# Nanobody substitutions against a RelE/ParE family toxin

The target is a RelE/ParE family toxin from a type II toxin-antitoxin system of a Deltaproteobacteria bacterium.

Target sequence: MRRYVLGPHFVRDFRALEALMSPADMETFDALLAAIVRDPESPQRVPSFYDPIRPSWLRRADPFLVHYAFNAERDEVAFLNLFRRR

Starting nanobody (VHH), 120 residues: EVQLAESGGGLVEPGGSLRLSCAASGRLSLIDTYGWGRQAPGKQRELVATIDLLGNTNYVDSVKGRFTISRDNAKNTVYLQMNSLKPEDTAVYYCNAVLPTESGSRVSSWGQGTQVTVSS

The site on the target is mostly helical, with Tyr4 and Leu6 on a strand and Met1 and Met21 in loops. It mixes nonpolar residues, such as Phe14, Met26, Phe29 and Leu33, with charged ones, such as Arg12, Arg15, Glu18 and Asp30.

All structures and binding effects here are computed rather than measured, and they may be mistaken. Numbering is sequential along each chain and follows no antibody scheme. Each trial modifies the template, meaning the best design so far. The first template is the starting nanobody, which the model cannot place reliably on the target.

## Trial 1: S29D + L30I + E102R

S29D + L30I + E102R comes out behind in the prediction. CDR1 gains an acid and a beta-branched side chain, while a charge in CDR3 is reversed. Neither design has a dependable pose, so contacts cannot explain the loss.

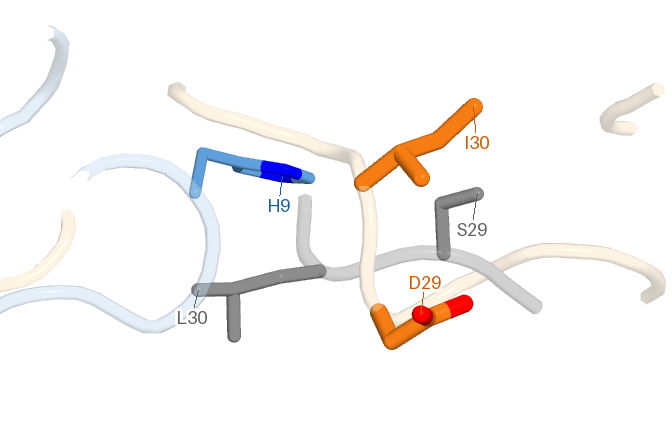
L30I and S29D near target His9, with the old binder laid onto the new pose, old side chains in gray, new ones in orange and target residues in blue. In every panel, a dashed line is a polar contact in that particular model; the description keeps to bonds found in a majority of the models.

## Trial 2: L28Y + L54V

The calculation disfavors L28Y + L54V. A CDR1 leucine becomes a larger, more polar aromatic, and a CDR2 leucine becomes shorter. The nanobody's placement stays uncertain, and the starting design remains the template.

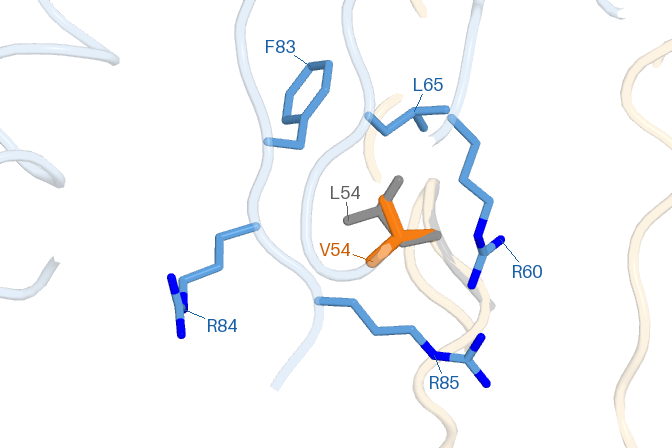
L54V with target Arg60, Leu65, Phe83, Arg84 and Arg85, the old binder overlaid on the new pose.

## Trial 3: R27K + L30I + L54E

With R27K + L30I + L54E, computed binding goes down. The CDR1 substitutions keep their chemical class, whereas L54E puts a charge in place of a nonpolar CDR2 side chain. There is no trustworthy interface from which to tell their effects apart.

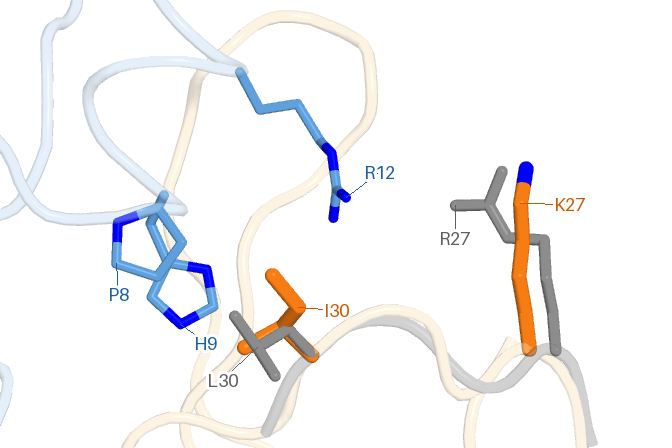
L30I and R27K with target Pro8, His9 and Arg12, the old binder overlaid on the new pose.

## Trial 4: L30V + D32V + G104V

L30V + D32V + G104V is less likely to bind, by the model. The valines shorten one CDR1 side chain, remove the charge of another and replace a flexible CDR3 glycine. The pose is still unresolved, leaving the cause unknown and the template unchanged.

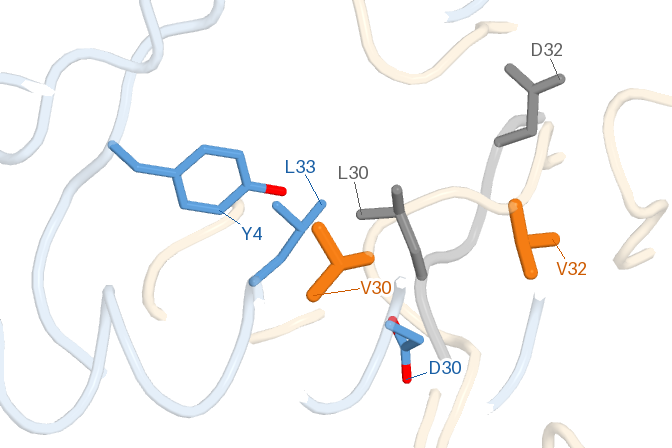
L30V and D32V with target Tyr4, Asp30 and Leu33, the old binder overlaid on the new pose.

## Trial 5: I31L + D52E + E102D

I31L + D52E + E102D comes out ahead in the prediction and becomes the template. The nanobody now adopts a well-defined pose. Its Leu31, in CDR1, rests against target Leu6, Val11 and Phe14, a nonpolar surface that suits leucine. Asp102 in CDR3 lies against target Arg12, while Glu52 in CDR2 only grazes target Tyr4.

Leucine branches farther from the backbone than isoleucine and may fit this surface better, but the gain belongs to the three substitutions together.

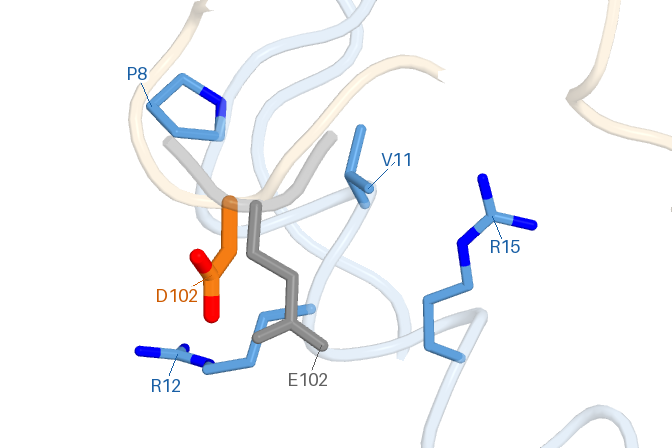
E102D with target Pro8, Val11, Arg12 and Arg15.

## Trial 6: L53F

The L53F variant is predicted to bind more weakly. In the template, CDR2 Leu53 contacts target Tyr4 and Leu33 and makes a backbone hydrogen bond to that tyrosine. Phenylalanine keeps both neighbors but lacks the bond, and binder Leu31 loses contact with target Val11. The bulkier, flat ring may fit this space less well than leucine does.

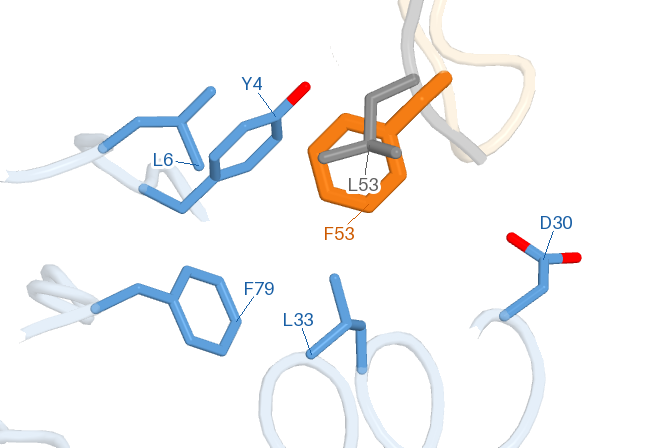
L53F with target Tyr4, Leu6, Asp30, Leu33 and Phe79.

## Trial 7: L99R

Computed binding goes up with L99R, which is carried forward. Leu99 in CDR3 hardly reaches target Arg15, whereas the longer Arg99 lies against it. Elsewhere, binder Leu31 gains contact with target Phe29, and binder Arg27 loses a hydrogen bond to the backbone of target Glu18.

Two nearby positive charges would ordinarily repel. Arginines can stack, however, and neighboring acids may offset the charge, so the added packing plausibly outweighs the cost.

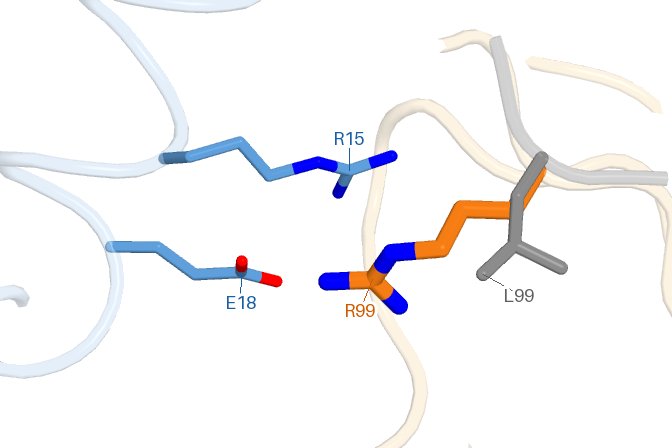
L99R with target Arg15 and Glu18.

## Trial 8: L28F + R99L + S103D

L28F + R99L + S103D falls far behind in the prediction, and the pose becomes unreliable. In the template, binder Leu28 and Ser103 only brush target Glu18 and Pro8, respectively, while Arg99 lies against target Arg15.

Undoing L99R probably accounts for some of the loss. Leu99 is compatible with a clear pose in trial 5, though, so the added ring or the added acid likely contributes too.

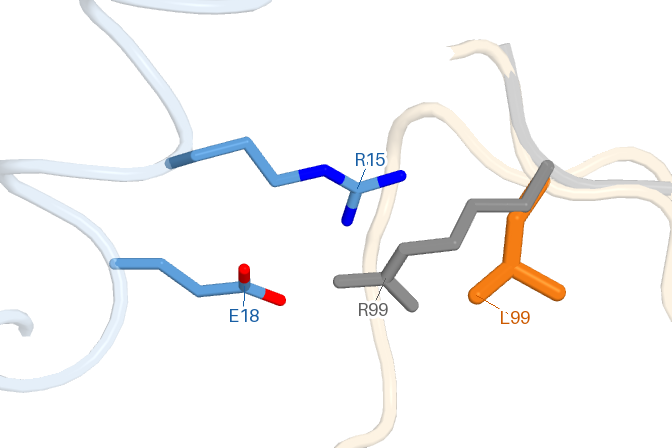
R99L with target Arg15 and Glu18.

## Trial 9: L31E + L53F + P100D

L31E + L53F + P100D is strongly disfavored by the calculation, which no longer settles on a pose. The template's Leu31 sits among target Leu6, Phe10, Val11, Phe14 and Phe29, where burying a glutamate should be costly. Its Pro100, in CDR3, touches target Val11 and makes a backbone hydrogen bond to target Arg15.

Aspartate gives up proline's rigid, nonpolar ring, and L53F is already unfavorable alone in trial 6. All three substitutions could play a part.

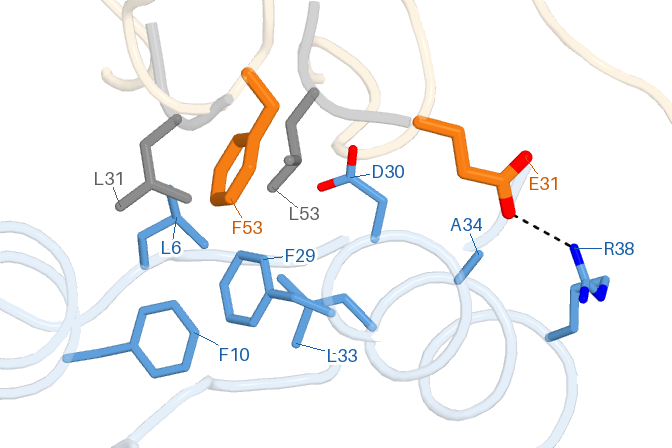
L53F and L31E with target Leu6, Phe10, Phe29, Asp30, Leu33, Ala34 and Arg38.

## Trial 10: L30F + L31F

By the model, L30F + L31F is much less likely to bind. The template's Leu30 meets target Phe14, Met26 and Phe29, adjoining the patch that binder Leu31 covers. With two phenylalanines, the nanobody cannot be placed with confidence. Both positions stay hydrophobic, which suggests that size or shape is the problem at one or both.

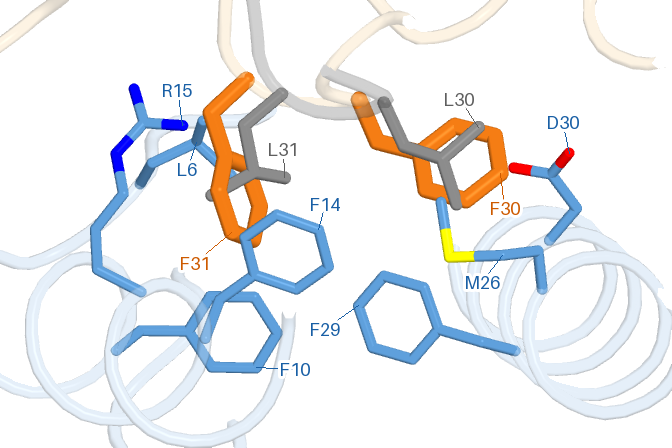
L31F and L30F with target Leu6, Phe10, Phe14, Arg15, Met26, Phe29 and Asp30.

## Trial 11: L53I + P100I

Computed binding drops sharply with L53I + P100I. Binder Ile53 retains target Tyr4 and Leu33 and makes a backbone hydrogen bond to the tyrosine, which the current template lacks. Binder Ile100 keeps the backbone bond to target Arg15 but loses proline's contact with target Val11.

Binder Leu31 also parts from target Phe29, although binder Arg27 regains its bond to the target Glu18 backbone and binder Asn73 reaches target Met26. These mixed changes do not explain so large a drop. Loss of proline's stiffness or a poor fit of isoleucine may be involved.

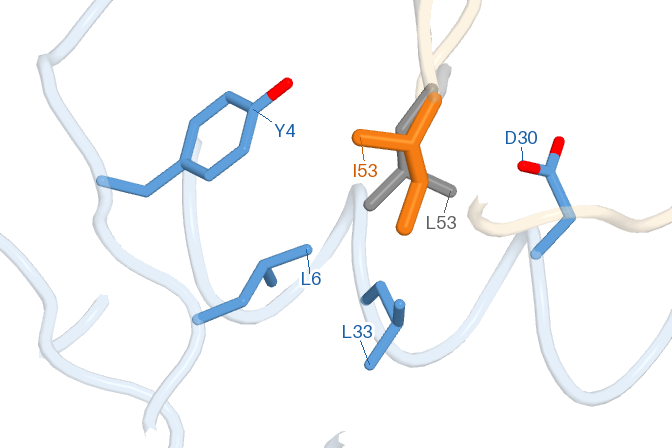
L53I with target Tyr4, Leu6, Asp30 and Leu33.

## Trial 12: S29H + L53V

S29H + L53V is predicted to bind much more weakly. Ser29 in CDR1 hydrogen-bonds to both target Arg15 and Glu18, and histidine keeps only the bond to Glu18. The salt bridge between binder Asp32 and target Arg15 disappears as well, so the larger side chain may disturb a compact polar network.

In CDR2, the shorter Val53 still touches target Tyr4 but loses target Leu33, while binder Leu54 gains contact with Tyr4. Either loop could be responsible.

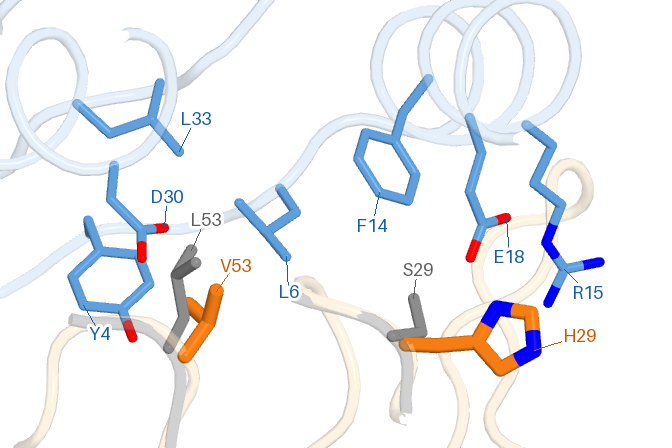
L53V and S29H with target Tyr4, Leu6, Phe14, Arg15, Glu18, Asp30 and Leu33.

## Trial 13: S29M + L53F + N56M

The prediction puts S29M + L53F + N56M far behind the template. Binder Met29 leans on target Glu18 but makes neither of serine's hydrogen bonds, and binder Asp32 again loses its salt bridge to target Arg15.

In CDR2, Phe53 adds target Leu6 to its neighbors, Leu54 gains target Tyr4, and Met56 touches target Met1 as asparagine does. The extra nonpolar contact apparently fails to make up for the lost polar bonds, though no single substitution is isolated.

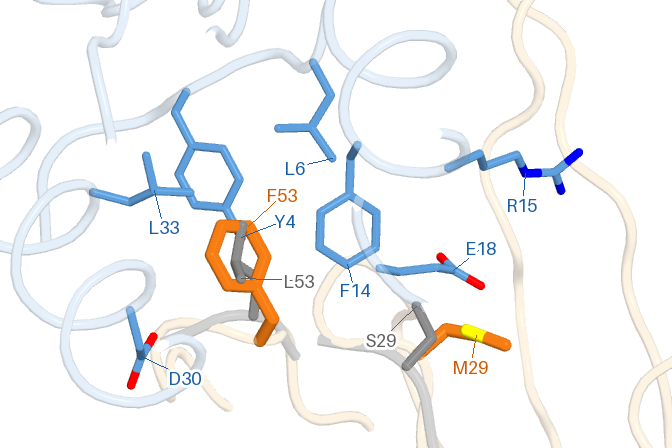
L53F and S29M with target Tyr4, Leu6, Phe14, Arg15, Glu18, Asp30 and Leu33.

## Trial 14: L54F + S103N

L54F + S103N is predicted to bind more tightly, and both substitutions enter the template. Binder Leu54 contacts target Met1, Leu33, Ala34 and Val37. Phe54 keeps the three helical residues and trades Met1 for Tyr4. Binder Leu30 gains target Asp30, while binder Leu31 loses target Val11 and Phe29.

Asn103 in CDR3, like the serine it replaces, only skims target Pro8. An aromatic ring spanning the target's strand and helix is therefore the likelier source of the gain, but L54F is not tested alone.

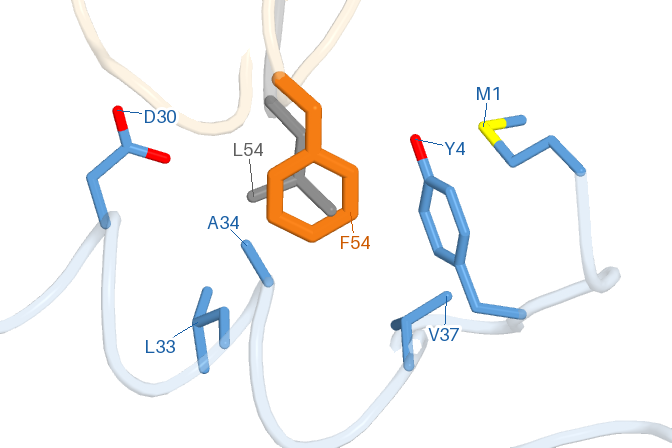
L54F with target Met1, Tyr4, Asp30, Leu33, Ala34 and Val37.

## Trial 15: D32G

The calculation strongly disfavors D32G. Asp32 in CDR1 forms a salt bridge with target Arg15, whereas glycine makes no lasting contact. Binder Ser29 and Arg99 also lose their contacts with that arginine. Binder Asp102 leaves target Arg12 and pairs with Arg15, without making up the loss.

This single substitution suggests that Asp32 holds the target arginine where other binder residues can meet it. Glycine may also loosen the loop.

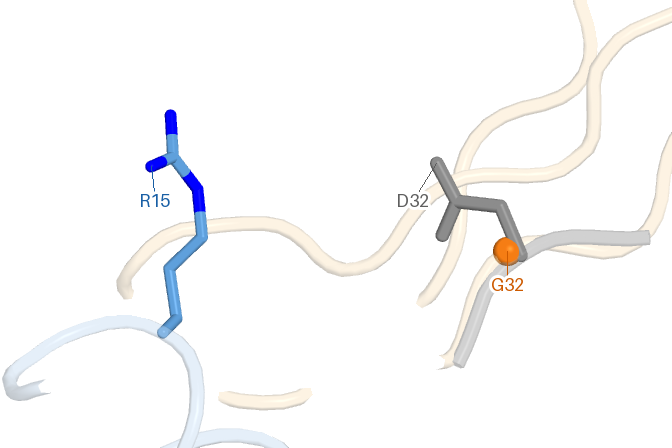
D32G with target Arg15.

## Trial 16: L30S + D32N

With L30S + D32N, computed binding goes down steeply. Binder Ser30 keeps target Phe29 and hydrogen-bonds to target Asp30, but gives up leucine's contacts with target Phe14 and Met26. Binder Leu31 regains target Phe29.

Binder Asn32, close to aspartate in size but neutral, scarcely reaches target Arg15. That fits a need for negative charge at position 32, although the lost packing at position 30 may matter as well.

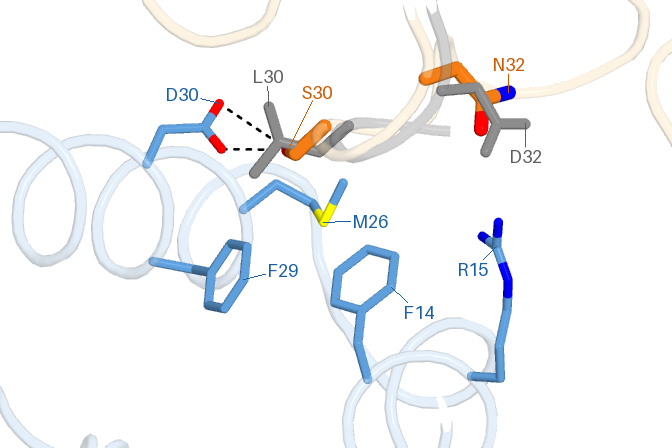
L30S and D32N with target Phe14, Arg15, Met26, Phe29 and Asp30.

## Final design: I31L + D52E + L54F + L99R + E102D + S103N

The best design is the template from trial 14, which also carries the substitutions of trials 5 and 7. It comes out far ahead of the starting nanobody in the prediction and has a confidently modelled interface.

Final sequence: EVQLAESGGGLVEPGGSLRLSCAASGRLSLLDTYGWGRQAPGKQRELVATIELFGNTNYVDSVKGRFTISRDNAKNTVYLQMNSLKPEDTAVYYCNAVRPTDNGSRVSSWGQGTQVTVSS

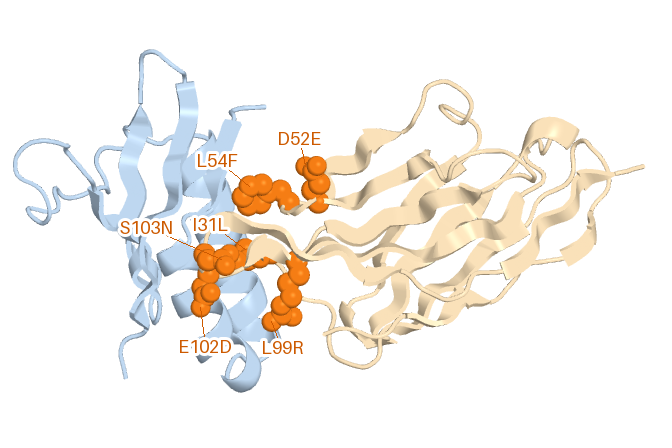
The whole final complex, with the target in pale blue, the binder in pale orange and side chains that differ from the start as orange spheres.

## What this target wants from a binder

The predictions favor nonpolar side chains of particular shapes. Leucines at binder positions 30 and 31 cover the patch around target Phe14. In CDR2, Leu53 meets target Tyr4, and Phe54 spans target Tyr4, Leu33, Ala34 and Val37.

They also favor a polar network around target Arg15. The clearest evidence is for aspartate at binder position 32 and for arginine over leucine at 99. A small hydrogen-bonding serine at 29 and proline at 100 complete the network, with binder Asp102 beside target Arg12.

The model disfavors removing the acid at binder position 32 or putting phenylalanine at 53. Other changes to avoid are seen only in combination: larger residues at 29, beta-branched ones at 53, serine at 30, a charge at 31, paired aromatics at 30 and 31, and replacement of Pro100.